# Fitting a helical minibinder to the loops of a ParB N-terminal domain

A site built largely from loops poses a mixed chemical problem: a binder must cover nonpolar side chains while compensating for the water it strips from nearby peptide groups and carboxylates. The target here, a ParB N-terminal domain-containing protein from the Terrabacteria group, presents such a site to a 70-residue minibinder. All structures and changes in binding described below are predicted, not measured.

Target sequence: MATYYDIKCLPLVNNVDKEKVEEIKNSILTNGWKGCPILYTDLGLVTGSHRLAALQSIEETEDYNDVLDENIAEDVSDIINDYCEKNDTYWDEIDFSYLRDIFAGTWVEEYKDEIEEW

Starting binder: PSEDERELIRLKKLAEKAKEKYKNHNRIRAMAEWNISKAKMALESGDPKLIKKAINGAKRFFKVIKRKEQ

Predicted structure:
Amino acid sequence: MATYYDIKCLPLVNNVDKEKVEEIKNSILTNGWKGCPILYTDLGLVTGSHRLAALQSIEETEDYNDVLDENIAEDVSDIINDYCEKNDTYWDEIDFSYLRDIFAGTWVEEYKDEIEEW
Amino acid sequence: PSEDERELIRLKKLAEKAKEKYKNHNRIRAMAEWNISKAKMALESGDPKLIKKAINGAKRFFKVIKRKEQ
């Protein structure tokens, strides 16, 4: 589990919609963090560009919010390693734009409706 | 600089070129940017463990690019 400060410098993968970022920001400020953690590996962000952009906006425009120190991100390298071992494949064969095969049957699948790259 | 430091400096330069070459491919550009950032942080730290880790990550990234170009 990781906080915003562990991942704040990850480059955004997707172009972000400013209105969607603002909606997510306001939801976080009102309701706290809910839903899927931001997923990342040593190759970069797996999913969560809009949510990371929202956290960046919170850091820039608010004095402080507890969400920045909460455990809201997860390194999924172990899941990818397990997938590679089971399927006799390698990291360089992984299509990070299509996450279903990698994460089916894992805790990540619980959040599939929130994941654009599913 | 050590041999690993020289290797990481070389890989960082290649990642900078990849970032520009793939600037319109969101995921590849983001991967290149991350490798550049990790290389910078590892070189500034001087920690041999972080430098080797950054080298391995960069090599993995370049394997991904090579397969996409096939």
């Amino acid at each position: 589990m990781a906080t915003y400060y562990d991942i704040k410098c990850l480059p955004l993968v997707n172009n972000v919609d400013k209105e969607k970022v603002e909606e997510i920001k306001n939801s976080i400020l009102t309701n706290g963090w809910k839903g899927c953690p931001i997923l990342y590996t040593d190759l970069g962000l797996v999913t969560g560009s809009h949510r990371l952009a929202a956290l960046q906006s919170i850091e820039e425009t608010e004095d402080y919010n507890d969400v920045l120190d909460e455990n809201i991100a997860e390194d999924v390298s172990d899941i990818i390693n397990d997938y590679c071992e089971k399927n006799d494949t390698y990291w360089d064969e992984i299509d990070f734009s299509y996450l279903r095969d990698i994460f089916a049957g894992t805790w990540v699948e619980e959040y599939k409706d929130e994941i654009e790259e599913w | 600089p050590s041999e690993d430091e020289r290797e990481l400096i070389r890989l960082k330069k290649l990642a900078e070129k990849a970032k520009e070459k793939y600037k319109n491919h969101n995921r590849i550009r983001a991967m290149a940017e991350w490798n550049i950032s990790k290389a910078k942080m590892a070189l500034e730290s001087g920690d041999p463990k972080l430098i080797k880790k950054a080298i391995n990550g960069a090599k993995r990234f370049f394997k991904v690019i090579k397969r996409k170009e096939q």

Each mutant is made from, and compared with, the working design, meaning the best binder so far. Residues belong to the binder unless identified as the target's.

## Mutant 1

Ala30→Val, Trp34→Met and Arg60→Trp alter helices 2 and 3. Ala30 rests on target Val13, Trp34 covers target Cys9, Leu10, Pro11 and Leu43, and Arg60 forms a salt bridge with target Asp42. Predicted affinity after these mutations is reduced. No reliable pose emerges, so crowding, lost aromatic surface and lost charge cannot be separated as causes.

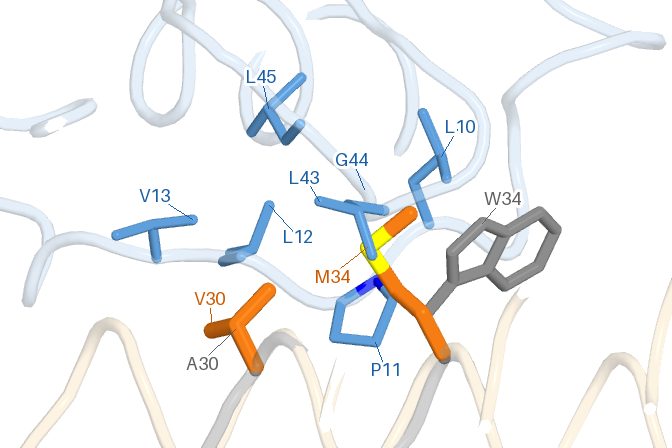
Trp34→Met and Ala30→Val on the earlier pose near target Pro11, Val13 and Leu43, with old side chains gray, new ones orange and target residues blue. In every panel, a dashed line is a polar contact in that particular model; the discussion ignores those that don't recur across predictions.

## Mutant 2

Val64→Tyr enlarges a helix 3 residue lying against target Asp92. As a result, affinity is predicted to fall. The binder cannot be placed with confidence; the phenol ring may be too bulky here.

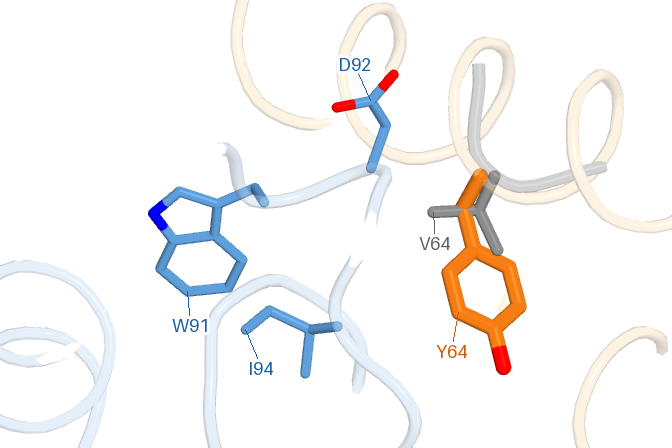
Val64→Tyr beside target Trp91, Asp92 and Ile94.

## Mutant 3

Asn26→Leu and Ala30→Tyr replace residues touching target Val13, while Gly57→Asn adds a side chain where the binder grazes target Leu43. This mutant underperforms the working design in modelled binding. Its placement is uncertain, though tyrosine might overfill the space alanine occupies.

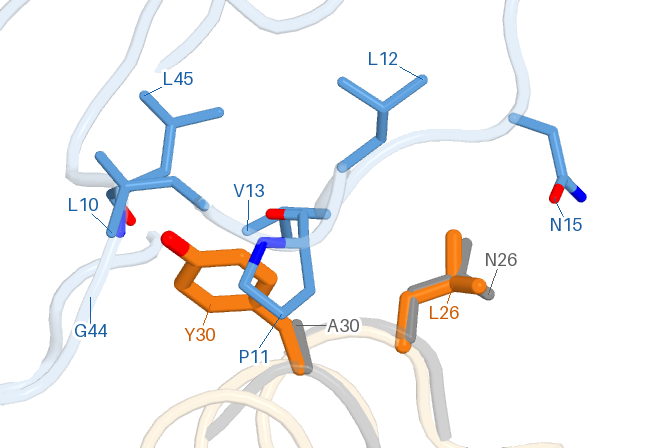
Ala30→Tyr and Asn26→Leu on the earlier pose near target Pro11, Val13 and Asn15.

## Mutant 4

Arg27→Pro removes a hydrogen-bond donor to the backbone of target Leu45 and Val46, and Arg67→Asn removes a charge paired with target Asp92 and Glu93. Computed affinity after these mutations is reduced, and the starting design stays. No dependable pose results. Proline lacks arginine's reach and may distort helix 2, but its effect is not isolated.

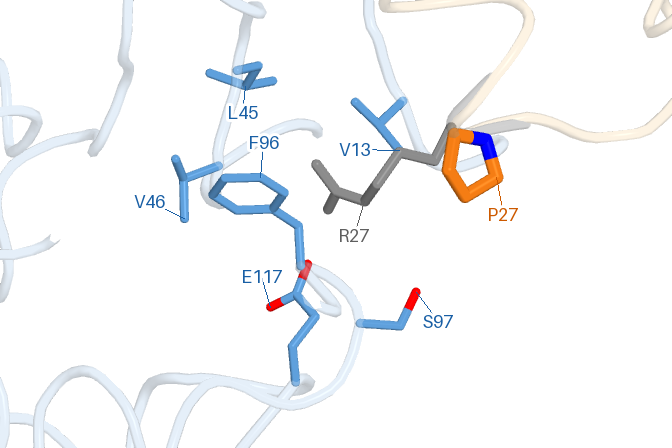
Arg27→Pro on the earlier pose near target Leu45, Val46 and Phe96.

## Mutant 5

Asn35→Gln lengthens a helix 2 amide that has no consistent target partner. As a result, predicted affinity is gained, and the mutation is carried forward. Gln35 hydrogen-bonds to the backbone of target Asp42, probably because the extra methylene brings the amide within reach. Arg27 meanwhile leaves target Val13 and Leu45 for the backbone of target Trp91 and Asp92.

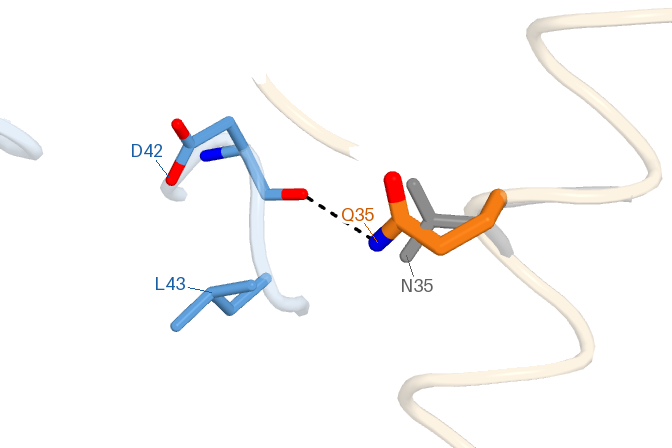
Asn35→Gln near target Asp42 and Leu43, with the old binder laid onto the new pose.

## Mutant 6

Ser37→Ile replaces a small polar residue on helix 2 that only brushes target Cys9. The binder carrying it outperforms the working design in predicted binding and takes its place. Ile37 lies against target Pro11, whose nonpolar ring plausibly suits a hydrocarbon better than a hydroxyl. Arg27 also returns to target Val13 and the backbone of target Leu45 and Val46.

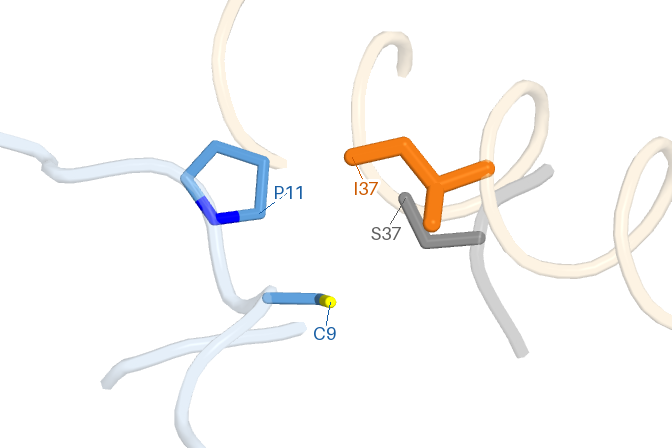
Ser37→Ile beside target Cys9 and Pro11.

## Mutant 7

Ala30→Leu enlarges the side chain facing target Val13. Affinity after this mutation is predicted to be lower. Leu30 reaches target Pro11 as well, but backbone hydrogen bonds disappear between Arg27 and target Val46, and between Arg29 and target Leu12 and Val13. The added bulk probably holds helix 2 away from the loops.

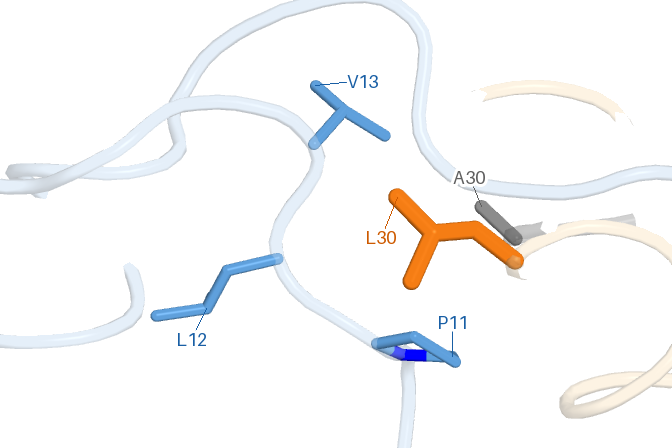
Ala30→Leu beside target Pro11, Leu12 and Val13.

## Mutant 8

Phe61→Trp expands a helix 3 ring that skims target Leu43. As a result, computed affinity falls. Trp61 meets that leucine more fully, while Arg29 loses its bond to the backbone of target Leu12. Accommodating the indole may disturb the fit elsewhere.

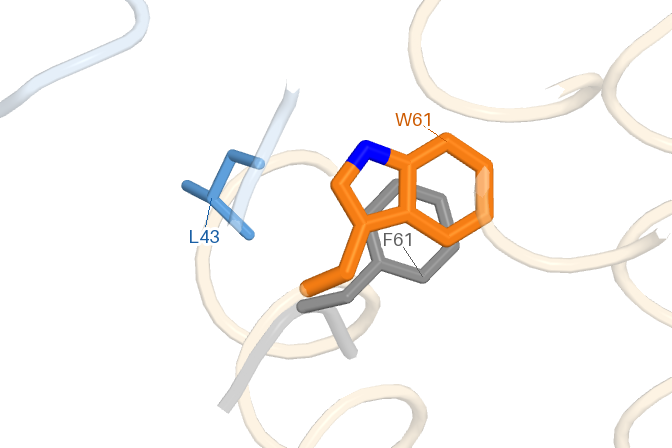
Phe61→Trp beside target Leu43.

## Mutant 9

This mutant combines Arg27→His, Ala30→Leu and Val64→Met. Arg27 bonds to the backbone of target Leu45 and Val46, Ala30 touches target Val13, and Val64 grazes target Leu43, Tyr90 and Asp92. The mutant falls far short of the working design in predicted binding. Leu30 meets target Pro11 and Met64 meets target Asp92, but His27 has no stable partner and Arg29 releases the target backbone. Histidine is probably too short, compounding the cost of Leu30.

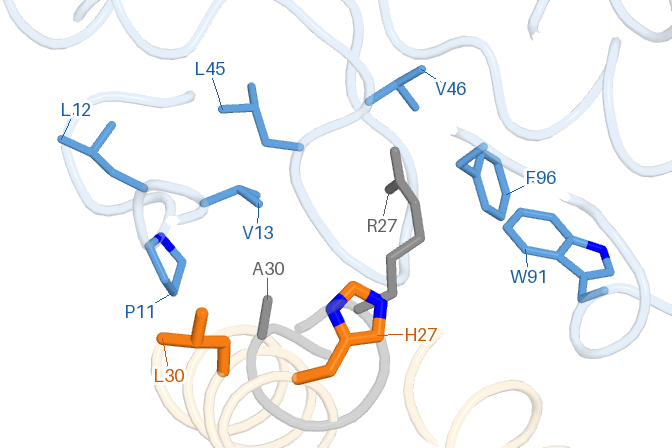
Arg27→His and Ala30→Leu near target Pro11, Val13, Leu45 and Val46.

## Mutant 10

Lys52→Gln and Arg67→Val remove positive charges from helix 3. Lys52 has no regular target contact, and Arg67 now lies against target Tyr90. Predicted affinity after these mutations is improved, and both are kept. Gln52 stays off the interface and Val67 only brushes target Asp92. Tyr22 gains a hydrogen bond to that aspartate and His25 to the backbone of target Ile94, while Arg27, Arg29 and Ile37 lose contacts. These exchanges do not clearly explain the gain.

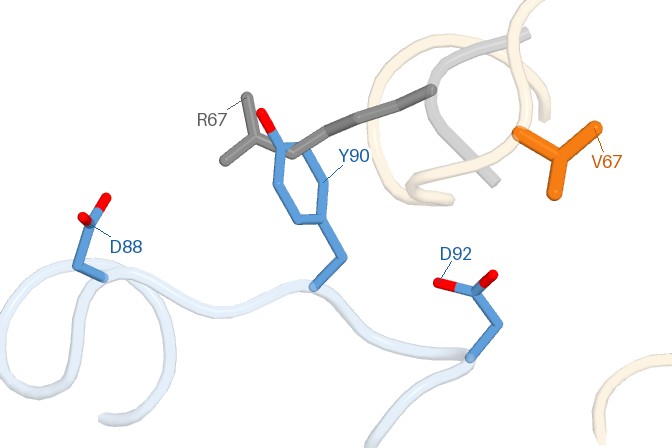
Arg67→Val near target Asp88, Tyr90 and Asp92.

## Mutant 11

Asn26→Leu, Phe62→Met and Ile65→Val are made together. Asn26 touches target Val13 and hydrogen-bonds to target Asn14, Ile65 meets target Asp92, and Phe62 has no lasting target contact. The result is a gain in predicted affinity, and all three enter the working design.

Leu26 rests on target Asn14, while Met62 and Val65 have no steady partner. The pose shifts: Tyr22 leaves target Asp92, Arg27 regains the backbone of target Leu45, Ala30 reaches target Pro11 and Met31 reaches target Phe96. Better seating of helix 2 may be responsible, though no single mutation can be credited.

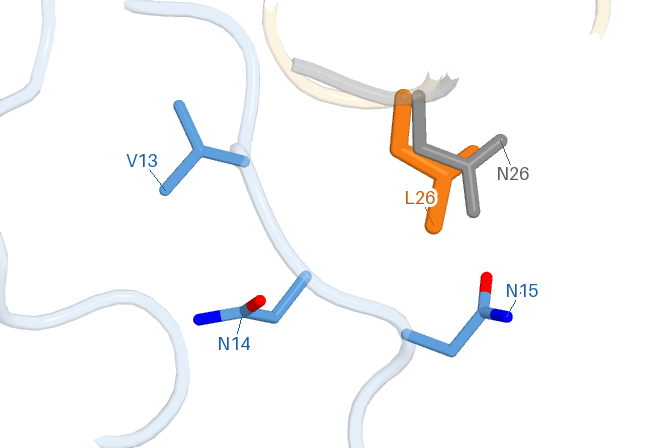
Asn26→Leu near target Val13, Asn14 and Asn15, with the old binder laid onto the new pose.

## Mutant 12

Leu26→Phe and Lys63→Arg change residues touching target Asn14 and Asp92, respectively, and Arg60→Tyr replaces the salt-bridge partner of target Asp42. This binder greatly underperforms the working design in modelled binding. Phe26 adds contact with target Val13, which Ala30 loses, and Arg63 merely grazes target Tyr90. Tyr60 touches target Leu43 and hydrogen-bonds to target Asn81, perhaps a poor exchange for an ion pair.

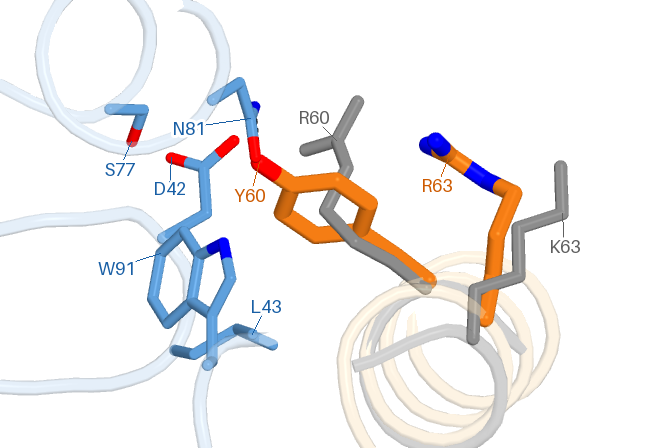
Arg60→Tyr and Lys63→Arg near target Asp42, Asn81 and Trp91, with the old binder laid onto the new pose.

## Mutant 13

Arg27→Asn, Lys38→Gln and Arg60→Ile each remove a charge. Arg27 now pairs with target Glu117, while Lys38 engages the backbone of target Asp42 and Arg60 its carboxylate. Predicted affinity after these mutations is greatly reduced. No trustworthy pose is found, consistent with an acidic surface that favors cationic partners.

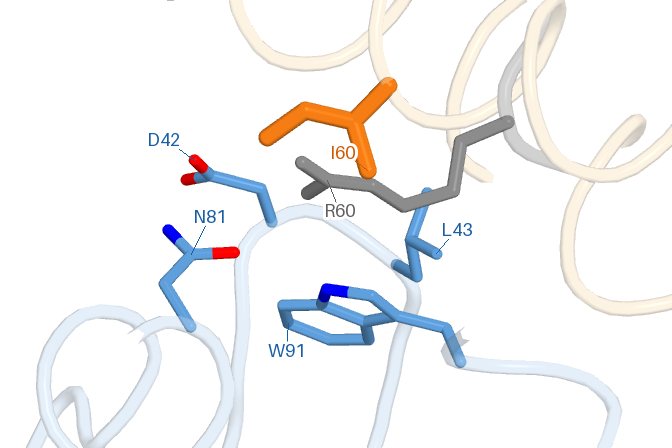
Arg60→Ile near target Asp42, Leu43 and Trp91.

## Mutant 14

Trp34→Val shrinks the side chain spanning target Cys9, Leu10, Pro11 and Gly44, while Val64→Phe enlarges one touching target Leu43 and Asp92. As a result, much of the computed affinity is lost. Val34 meets target Pro11, Leu43 and Gly44 only, and Phe64 meets target Asp92 and Phe96. Valine probably cannot replace the broad indole, although an aromatic residue at position 64 also fares poorly in mutant 2.

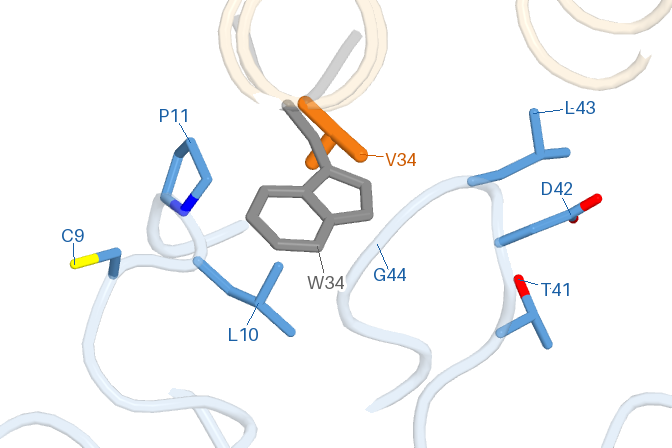
Trp34→Val near target Cys9, Leu10, Pro11 and Gly44.

## Mutant 15

Ala30→Leu, Phe61→Asn and Lys63→Arg come next. Ala30 sits against target Pro11 and Val13, Phe61 skims target Leu43, and Lys63 touches target Asp92. The binder carrying them is predicted to bind far less well than the working design. Its pose is unresolved. Leu30 is a likely contributor, and a polar residue at position 61 may also loosen the binder's own packing.

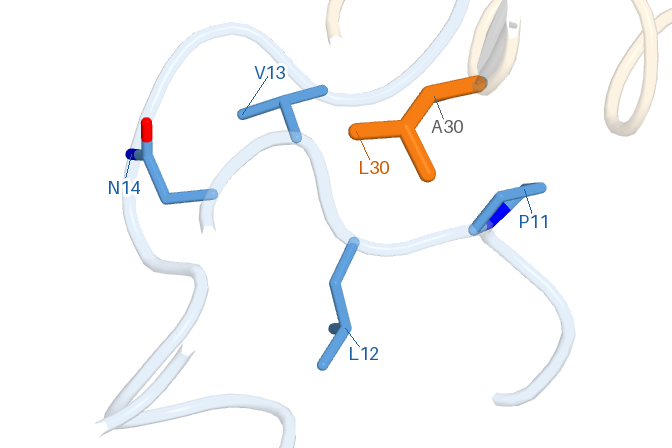
Ala30→Leu on the earlier pose near target Pro11 and Val13.

## Mutant 16

Met31→Arg, Lys38→Arg and Phe61→Gln surround one target loop. Met31 touches target Leu43 and Phe96, Lys38 bonds to the backbone of target Asp42, and Phe61 brushes target Leu43. Modelled affinity after these mutations is sharply reduced. Arg31 trades target Phe96 for a backbone bond to target Ile94, Arg38 adds a salt bridge with target Asp42, and Gln61 remains peripheral. The cost of burying polar groups in place of nonpolar ones may outweigh the new bonds.

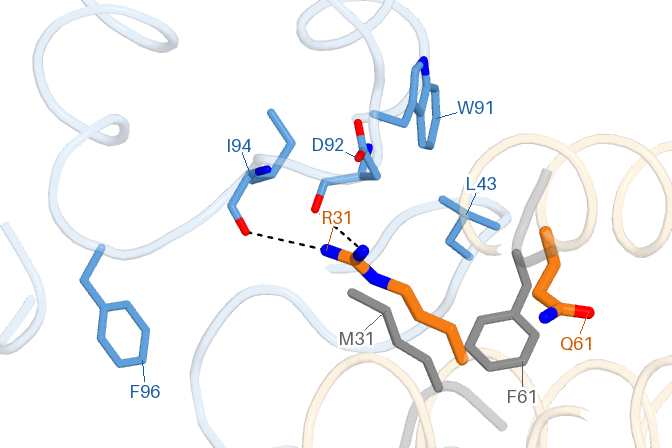
Met31→Arg and Phe61→Gln near target Leu43, Ile94 and Phe96.

## Mutant 17

Glu3→Pro alters the start of helix 1, at a position with no persistent target contact. Predicted affinity is neither appreciably gained nor lost, and the mutation is not kept. Pro3 likewise leaves the target alone, and proline is often tolerated in a helix's first turn.

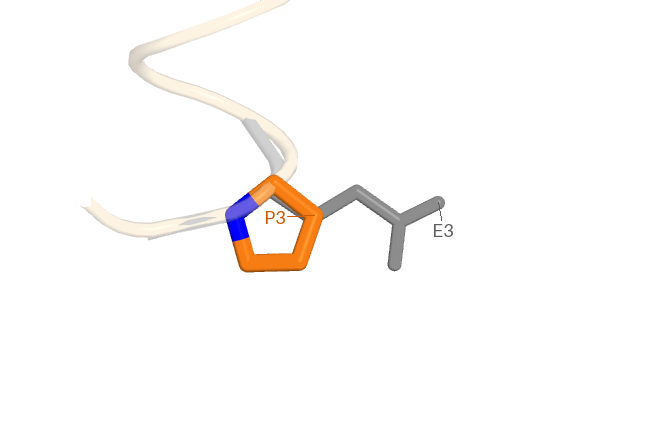
Glu3→Pro, with no target residue near enough to draw.

## Mutant 18

This mutant combines Ala30→Leu, Trp34→Phe and Val64→Lys. Ala30 and Trp34 lie on the loop around target Pro11, and Val64 touches target Leu43 and Asp92. The mutant trails the working design by a wide margin in computed binding. With no credible pose, crowding at position 30 and the smaller ring at 34 remain only plausible causes.

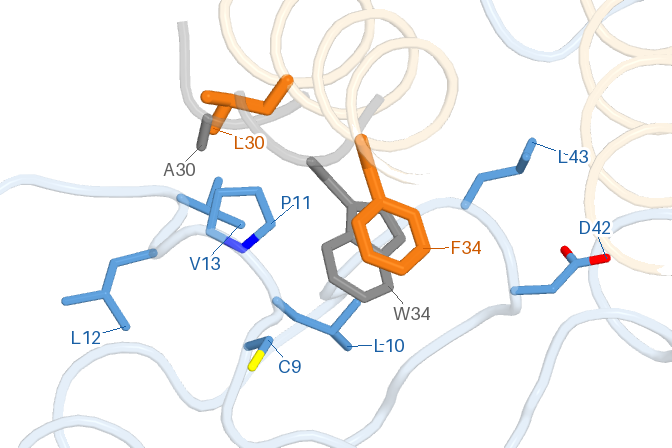
Trp34→Phe and Ala30→Leu near target Cys9, Pro11 and Val13.

## Mutant 19

Arg27→Tyr removes the guanidinium serving target Glu117 and the backbone of target Leu45 and Val46. Gly57→Glu adds an acid where glycine grazes target Asp42 and Leu43. Predicted affinity after these mutations is greatly reduced. Tyr27 lies against target Val13, Val46 and Phe96 without arginine's polar bonds, and Glu57 only brushes target Leu43. The missing bonds and repulsion from target Asp42 may both contribute.

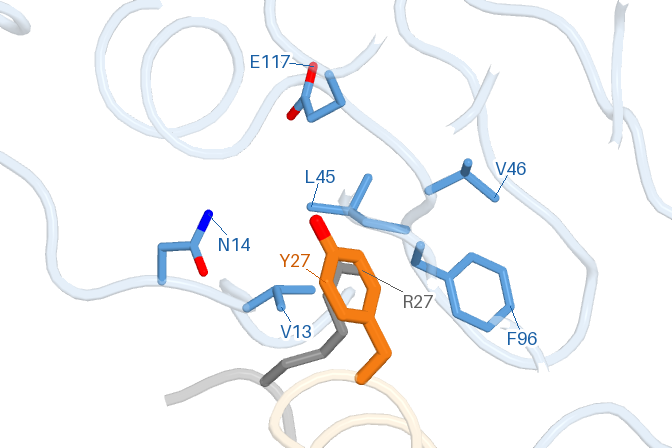
Arg27→Tyr near target Val13, Val46, Phe96 and Glu117.

## What the predictions favor

The best design is mutant 11, which carries Asn26→Leu, Asn35→Gln, Ser37→Ile, Lys52→Gln, Phe62→Met, Ile65→Val and Arg67→Val. It is predicted to bind far better than the starting design, through a confidently modelled interface.

Final binder: PSEDERELIRLKKLAEKAKEKYKNHLRIRAMAEWQIIKAKMALESGDPKLIQKAINGAKRFMKVVKVKEQ

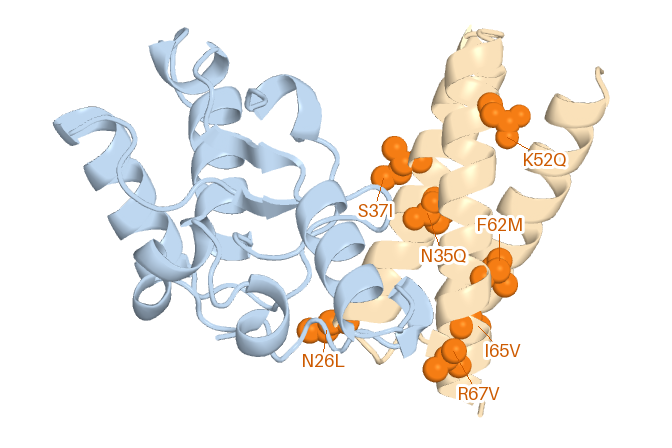
The final complex, with the target pale blue, the binder pale orange and side chains that differ from the start as orange spheres.

Helix 2 carries most of the interface. Against the loop from target Cys9 to Asn14, the predictions favor nonpolar side chains of suitable size: a small Ala30, a broad Trp34 and a branched Ile37, with Leu26 at the edge. Met31 supplies a flexible nonpolar contact with target Leu43 and Phe96, and the compact Val64 adds support from helix 3.

Around this patch, they favor long hydrogen-bond donors, mostly cationic. Arg27 reaches target Glu117 and the backbone of target Leu45 and Val46, Gln35 and Lys38 engage the backbone of target Asp42, and Arg60 pairs with its carboxylate.

Single mutations argue against added bulk at positions 30, 61 and 64. Combined mutations argue, less directly, against replacing Arg27 or Arg60, shrinking Trp34, or making positions 31 and 61 polar. Overall, the predictions favor modest additions that keep helix 2 seated against the target's loops.